# Antibody Substitutions Against a Flavobacterium T9SS Protein

The target is a T9SS type A sorting domain-containing protein from an unclassified Flavobacterium.

Target sequence, possibly one domain of the protein: MLKIILSPNPTSRFLNLNFKSQGKKGKLKVINTSGQIILEKNIFSQNGIFQDQFDVSRLNNGVYILLVQDEKKGDCKKFIKQ

Starting antibody Fv, numbered sequentially along each chain: VH: EVQLQQSGPVLVKPGASVKISCKASGYTFTDSNMHWVRQSNGKSLEWIGRIDPENGKTSYKHNFKDKASLTVDKSSSTAYMELHSLTSEDSAVYYCARDILMYWGQGTTLTVSS VL: QAVVTQESALTTSPGETVTLTCRSSTGAITKNNVVNWVQEKPDHLFTGLIAGTDVRVPGVPARFSGSLIGDKAALTITGAQTEDEAIYFCALVYNGVWVFGGGTKLTVL

Predicted structure:
């Protein structure tokens, strides 16, 4: 189980991602309520932690699902753009 | 160890209403939407709807809008589906599944028989 | 009305690689689609395998992988095991509504 930390949530522009993992490489996907993957990005860990910041200012207001994986397993967490 | 524990099997007569529960553990309940799915006659799967446990907002497949009512109790980390005006065609196994269908409950068998 | 189509049945042997496919009536399945794979074992036991096209659910064996092949989604089992005998469903999302395929019965002999 990946424990995903997102801040701020809700957000208007920047969303900060943090989760611990034993893998070096990871991926994230942002999914809208219509079921479309609207952003996909490779992420890399430092000292067993994936950290990234991404700009969501161009997303429509609403609820989104962040799907993350480390190497070959993942989990998801909901966030709000407003 | 995400777990979704559903309430036990139900036998009811046509016209009844039932309420099926889904208790979540192993994650923060409000982090993910809860979905409901049914499987009729051991065959096809049908998505019924979803609920956002943060605010109770629901979305339903069109043919289930008058059949199902989804609710949550945040304090007990439990999602509920109430099914209304049951007919024999509603006999199925009903599942809760965490967003995006990554974790499934064990199923609740509903039998509607006269 | 979207229809999601899968092979009705496939047979493989232990140790072999088998690929199950998932096709949408609305057109090609692309990297912008959300595709999930779930496994049904006897007594109505459902287990999520792959979410978001290629993301493995925690606890799912590494032999399961998801991908896009041409205009279809695919679930590949590399080195199939006898316990992989099951029914496999794919699911897609159209305007926020999940649509399941009819399922593929995989036999491992």
């Amino acid at each position: 189980m990946l424990k995903i930390i997102l801040s701020p949530n809700p957000t208007s522009r920047f969303l900060n991602l943090n989760f611990k993992s034993q893998g070096k490489k990871g991926k994230l996907k942002v999914i809208n309520t219509s079921g479309q993957i609207i952003l996909e990005k490779n992420i890399f860990s430092q000292n067993g932690i994936f950290q990234d910041q991404f700009d969501v200012s161009r997303l429509n207001n609403g609820v989104y699902i962040l799907l993350v994986q480390d190497e070959k397993k993942g989990d998801c967490k909901k966030f709000i753009k407003q | 160890e995400v777990q979704l524990q559903q309430s036990g099997p139900v036998l009811v007569k046509p016209g009844a209403s039932v309420k099926i529960s889904c208790k979540a553990s192993g994650y923060t309940f409000t982090d993910s939407n809860m979905h409901w799915v049914r499987q009729s006659n051991g065959k096809s799967l049908e998505w019924i709807g979803r609920i956002d446990p943060e605010n109770g907002k629901t979305s339903y497949k069109h043919n289930f809008k008058d059949k199902a009512s989804l609710t949550v109790d945040k304090s007990s980390s439990t999602a509920y589906m109430e099914l209304h005006s049951l007919t024999s065609e509603d006999s199925a196994v009903y599942y809760c599944a965490r967003d995006i269908l990554m974790y499934w409950g064990q199923g609740t068998t509903l039998t509607v028989s006269s | 009305q979207a229809v999601v189509t899968q092979e009705s049945a496939l047979t493989t042997s232990p140790g072999e690689t088998v690929t199950l496919t998932c096709r949408s009536s609305t057109g090609a399945i692309t990297k912008n689609n959300v595709v999930n794979w779930v496994q049904e074992k006897p007594d109505h036991l459902f287990t999520g395998l792959i979410a978001g096209t290629d993301v493995r659910v925690p606890g799912v064996p590494a032999r399961f992988s998801g991908s896009l092949i041409g205009d279809k989604a695919a679930l590949t089992i590399t080195g199939a095991q006898t316990e992989d005998e099951a029914i496999y469903f794919c699911a897609l999302v159209y305007n926020g509504v999940w649509v399941f395929g009819g399922g593929t019965k995989l036999t491992v002999l």

All structures and binding changes here come from a computational model that scores predicted interfaces, not from measurement.

## The light-chain loops

The first candidate, light N33→H/V93→L, is predicted to bind worse than the starting design, which remains the reference. In CDR-L1, histidine only grazes target G35 and I37, as asparagine does. In CDR-L3, leucine rests on target G35 much like valine. These nearly identical contacts do not explain the decline.

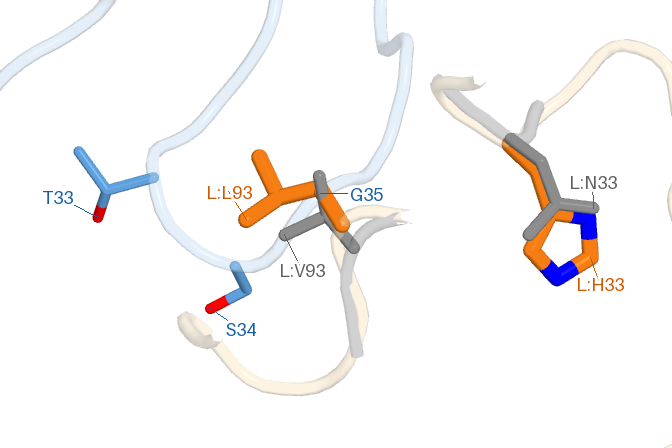
Light V93→L and N33→H near target T33, S34 and G35, with old side chains gray, new ones orange and target residues blue. Dashes in these pictures mark polar contacts in a single prediction; the text goes by what most predictions agree on, which may be fewer bonds.

With light G52→K/D54→F in CDR-L2, the modelled interface deteriorates sharply. In the reference, the glycine backbone hydrogen-bonds to target K29, and the aspartate forms salt bridges with target K27 and K29. The candidate cannot be placed reliably, so its contacts are uncertain. Removing an acid and adding a base beside these lysines plausibly causes repulsion.

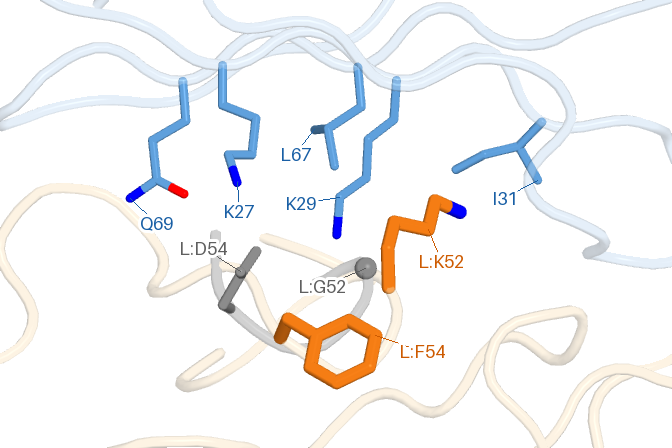
Light G52→K and D54→F with target K27, K29, I31, L67 and Q69.

Light N32→L/A51→L is inferior by the score. Position 32 keeps its backbone hydrogen bond to target I37, while leucine at framework position 51 presses against target L67, which alanine hardly reaches. Elsewhere, heavy D31 stops packing against target K77. The added bulk may shift the antibody, although neither substitution is tested alone.

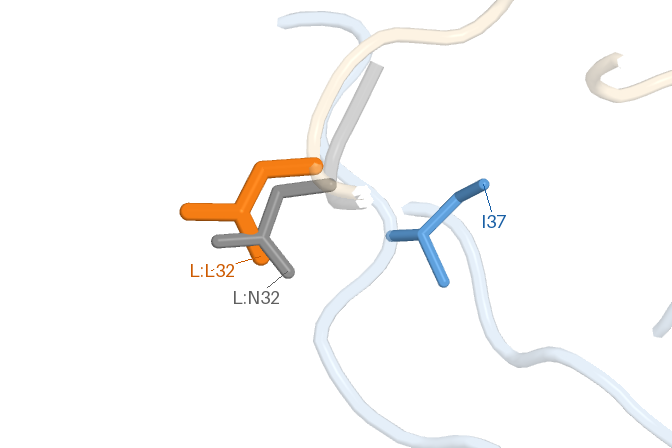
Light N32→L beside target I37.

## CDR-H1 and target K77

Heavy S32→L/light G96→I leaves predicted binding about the same, and the reference stands. The serine only brushes target C76 and K78, whereas leucine lies against C76 and K77. Isoleucine keeps glycine's backbone bond to target S34 and adds packing there. These gains may be offset, since heavy D31 and D52 lose their packing on target K77 and K78, respectively.

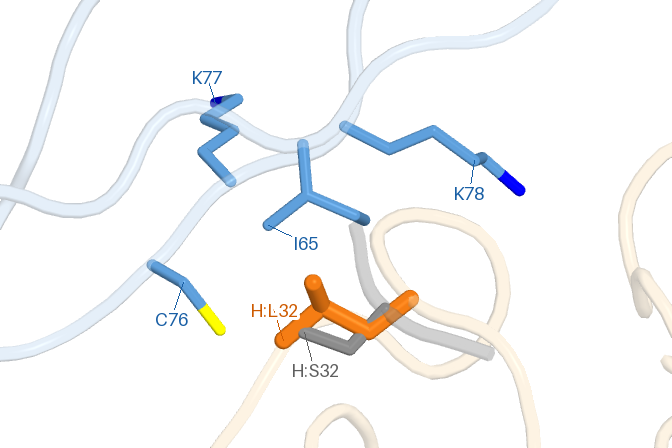
Heavy S32→L with target I65, C76, K77 and K78.

The single substitution heavy D31→S is predicted to bind worse. Serine preserves the packing on target K77 and the backbone bond to target K78, but a neutral hydroxyl cannot maintain aspartate's salt bridge with K77. Because the other contacts survive, the negative charge appears to be what matters.

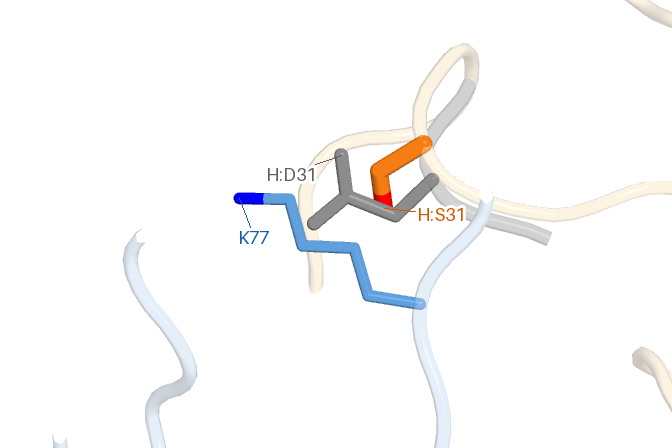
Heavy D31→S beside target K77.

## The surface around target I31

The modelled interface deteriorates with light V34→H. This CDR-L1 valine sits against target I31, G35 and I37, and its backbone bonds to G35. Histidine retains all but the I37 contact, while light N95 loses its backbone bond to target S34. A larger, polar ring probably fits this nonpolar patch poorly.

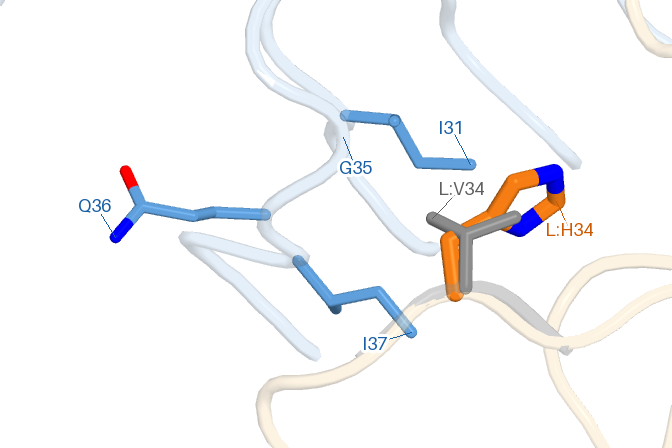
Light V34→H with target I31, G35, Q36 and I37.

Light V34→S is also inferior by the score. Serine still touches target I31 and I37 and keeps the backbone bond to G35, but no longer packs there. Light V93 gains contact with target S34, while light N95 and G96 lose their backbone bonds to it. Together, these candidates suggest that a compact hydrophobic residue at light 34 helps seat neighbouring CDR-L3.

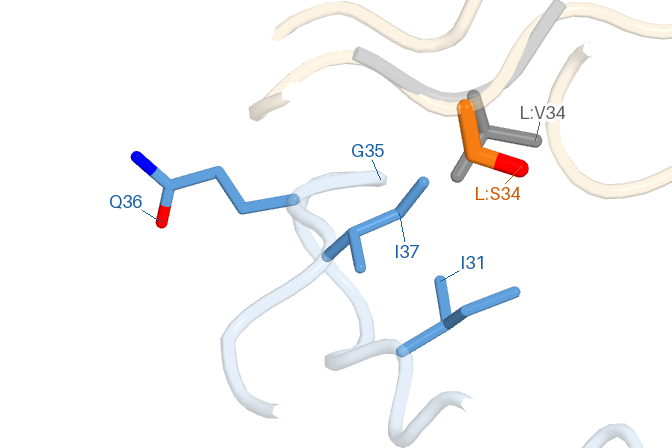
Light V34→S with target I31, G35, Q36 and I37.

Heavy I100→Y/light P58→V is predicted to bind worse. In CDR-H3, tyrosine extends isoleucine's contact with target I65 to include I31. In CDR-L2, valine trades proline's contact with target G74 for M1 and K73. The tyrosine hydroxyl may be ill suited to nonpolar surroundings, or the loop may need proline's rigidity; this candidate cannot separate the two.

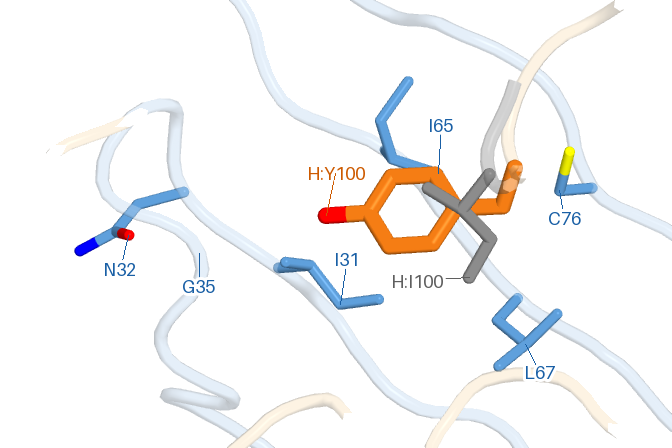
Heavy I100→Y with target I31, N32, G35, I65, L67 and C76.

## Target E40 and the CDR-H3 contacts

With light T53→R, the modelled interface improves, and this candidate becomes the reference. The CDR-L2 threonine scarcely meets target K29 and I37, whereas the long, positively charged arginine forms a salt bridge with target E40. That pairing apparently outweighs both its proximity to the like-charged K29 and the loss of the light G52 bond to that lysine.

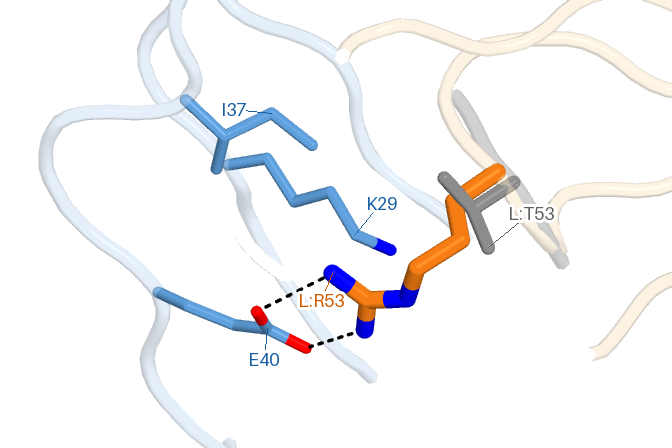
Light T53→R with target K29, I37 and E40.

Heavy I100→T/light K31→Q/Y94→F is far inferior by the score. In the current reference, isoleucine loosely borders target I31, I65, L67 and C76; threonine packs against I65 alone. Glutamine, like lysine, skims target I37, and phenylalanine loses tyrosine's faint contact with target S34.

Although light V55 gains contact with target K29, heavy D99 leaves target I65, light V34 leaves target I37, and light G96 loses its bond to target S34. This widespread loosening may explain the decline, but cannot be assigned to one substitution.

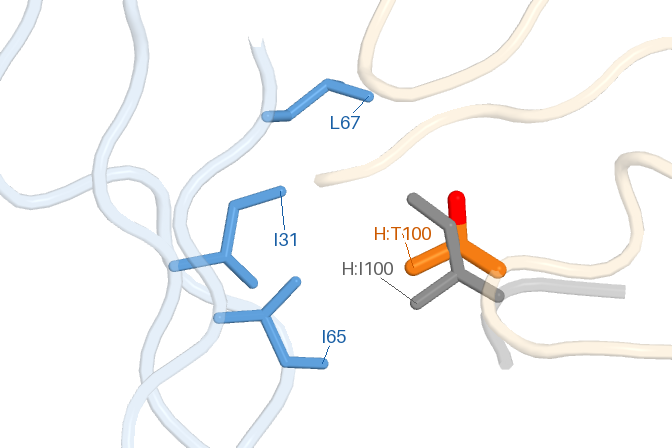
Heavy I100→T with target I31, I65 and L67.

Heavy S32→N/D99→E/light K31→T is predicted to bind better, and all three substitutions enter the reference. Asparagine hydrogen-bonds to the backbone of target C76, which serine merely approaches. Glutamate, one methylene longer than aspartate, keeps the contact with target I65 and also reaches C76. Threonine stays peripheral, close to target I37 and E40. Closer engagement of C76 is a plausible cause, though the individual contributions are unknown.

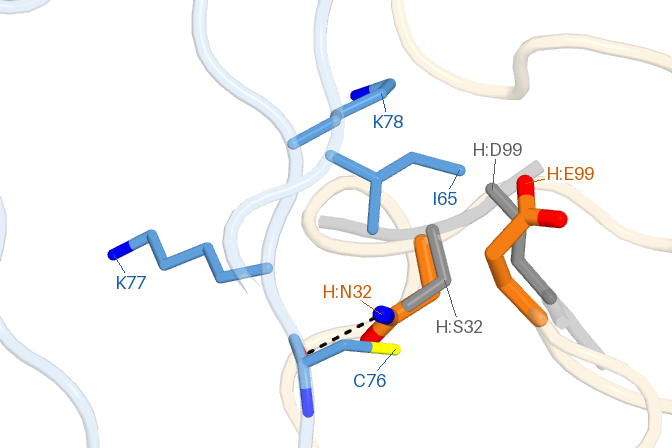
Heavy D99→E and S32→N with target I65, C76, K77 and K78.

## The strands bearing target L67 and D75

The candidate heavy M102→D/light N32→R/V55→T is predicted to bind much worse. Methionine in CDR-H3 rests against target D75, so aspartate brings negative charges together. Arginine preserves the backbone bond to target I37. Threonine keeps valine's packing on target L67 and Q69 and hydrogen-bonds to K29 and Q69, but loses G74. Light R56 also loses its bond to the target K72 backbone. Charge repulsion and a disturbed CDR-L2 are both reasonable explanations.

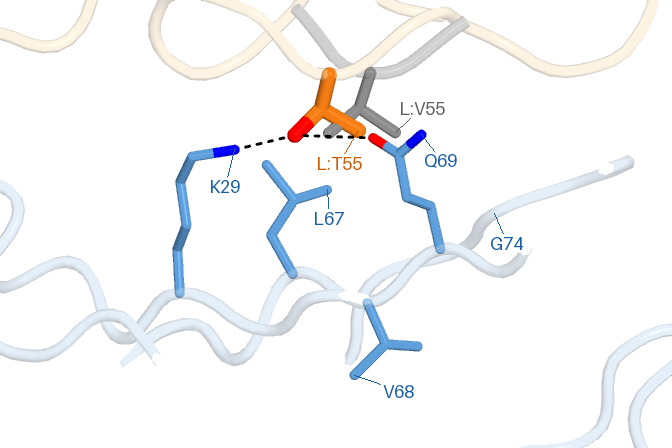
Light V55→T with target K29, L67, V68, Q69 and G74.

Heavy D52→R/light P58→T is level with the reference by the score and is not retained. Arginine in CDR-H2 gives up aspartate's salt bridge with target K78 and lies against target V63. Heavy E54 takes over the bridge and heavy N33 bonds to K78, although heavy T30 no longer does. Threonine keeps proline's contact with target K73 and exchanges packing on G74 for a bond to its backbone. These replacement contacts may balance the losses.

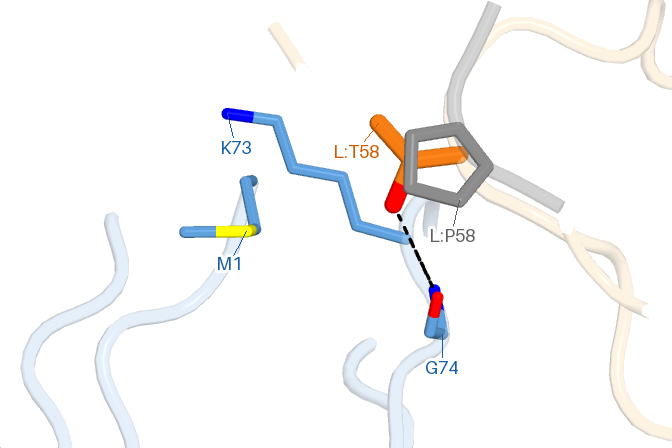
Light P58→T with target M1, K73 and G74.

## The patch from target I37 to C76

Light N32→Y leaves the modelled interface about as favorable as before, so the reference is unchanged. Tyrosine makes the same backbone bond to target I37 as asparagine, while light P58 slips off target G74. A main-chain bond needs no particular side chain, which probably explains the tolerance.

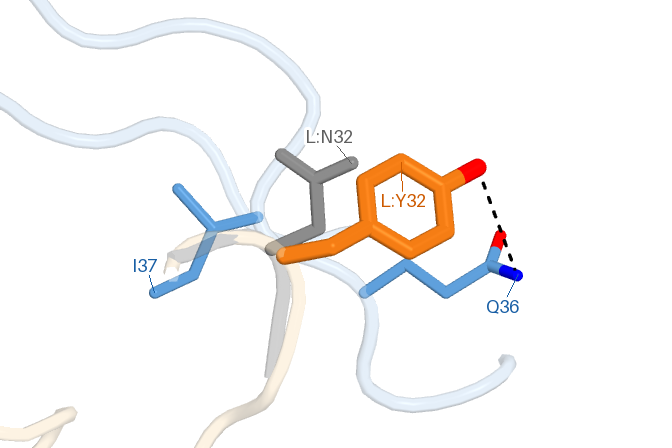
Light N32→Y beside target Q36 and I37.

Heavy I100→L/light N32→R is superior by the score and becomes the reference. Leucine packs against target I31, I65, L67 and C76, all of which isoleucine only skirts. Branching one carbon farther from the backbone may let it fill this hydrophobic patch without introducing a hydroxyl, as tyrosine and threonine do. Arginine simply keeps the bond to target I37. The contacts therefore point toward leucine, although it is not tested alone.

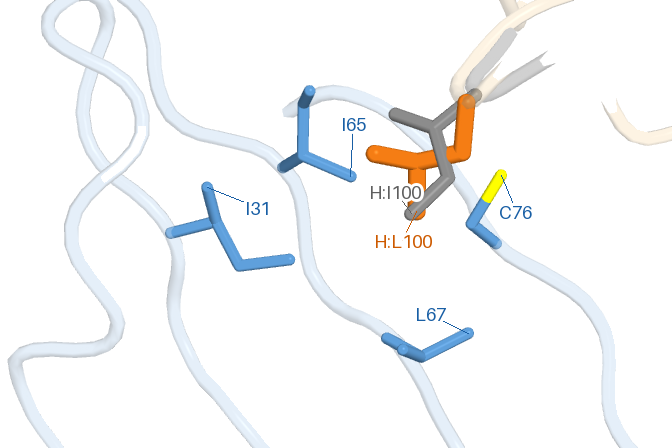
Heavy I100→L with target I31, I65, L67 and C76.

For light G52→W/V55→S/G96→S, the modelled interface deteriorates greatly. Tryptophan covers target K29, I31, I37 and L67, where glycine makes little contact, and its backbone bonds to K29. Serine 55 replaces valine's packing on target L67, Q69 and G74 with hydrogen bonds to K29 and Q69. Serine 96 bonds to the backbone of target T33 instead of S34.

Heavy N32 gains contact with target C76, but heavy M102 leaves target D75 and light V34 leaves target I37. The bulky ring may displace established packing, and the new polar bonds may not repay the loss of valine.

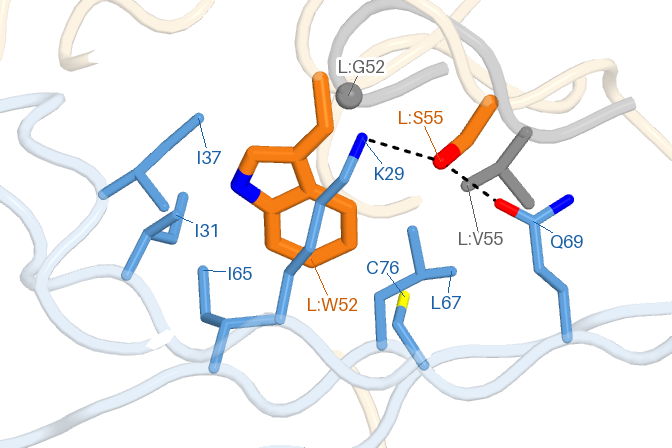
Light G52→W and V55→S with target K29, I31, I37, I65, L67, Q69 and C76.

## The complete interface

The best design carries heavy S32→N/D99→E/I100→L and light K31→T/N32→R/T53→R. It is predicted to bind far better than the starting antibody, and its interface is modelled with confidence.

Its sequence is: VH: EVQLQQSGPVLVKPGASVKISCKASGYTFTDNNMHWVRQSNGKSLEWIGRIDPENGKTSYKHNFKDKASLTVDKSSSTAYMELHSLTSEDSAVYYCARELLMYWGQGTTLTVSS VL: QAVVTQESALTTSPGETVTLTCRSSTGAITTRNVVNWVQEKPDHLFTGLIAGRDVRVPGVPARFSGSLIGDKAALTITGAQTEDEAIYFCALVYNGVWVFGGGTKLTVL

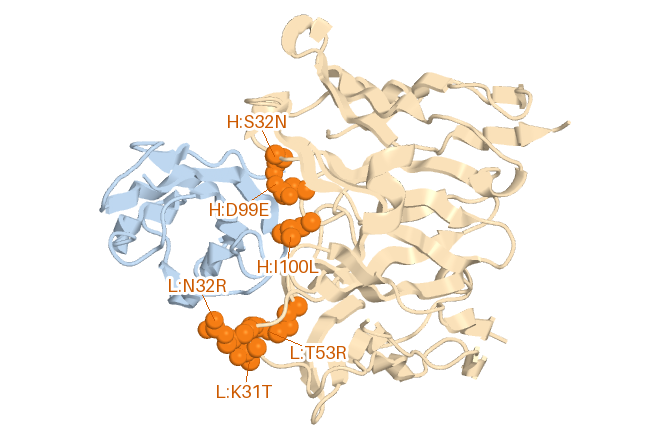
The final complex, with the target pale blue, the antibody pale orange and side chains that differ from the start as orange spheres.

The predictions favor moderately sized hydrophobic side chains over the target's nonpolar strands: leucine at heavy 100 against I31, I65, L67 and C76, valine at light 34 against I31, G35 and I37, and valine at light 55 against L67. Heavy E99 extends this packing across target I65 and C76.

Around that patch, they favor complementary charges. Acids at heavy 31 and light 54 meet target K77 and K29, and target K78 pairs with heavy D52, for which E54 can apparently stand in. Arginines at light 53 and heavy 98 meet target E40 and D75. Backbone bonds from light 32 to target I37, light 56 to G74, and light 95 and 96 to S34 complete the interface, with light 32 accepting varied side chains.

The predictions argue against removing the acid at heavy 31 or making light 34 polar. Less certainly, because these changes occur only in combinations, they disfavor hydroxyl-bearing residues at heavy 100 or light 55, large residues at light 52, loss of the acid at light 54, and an acid at heavy 102 facing target D75.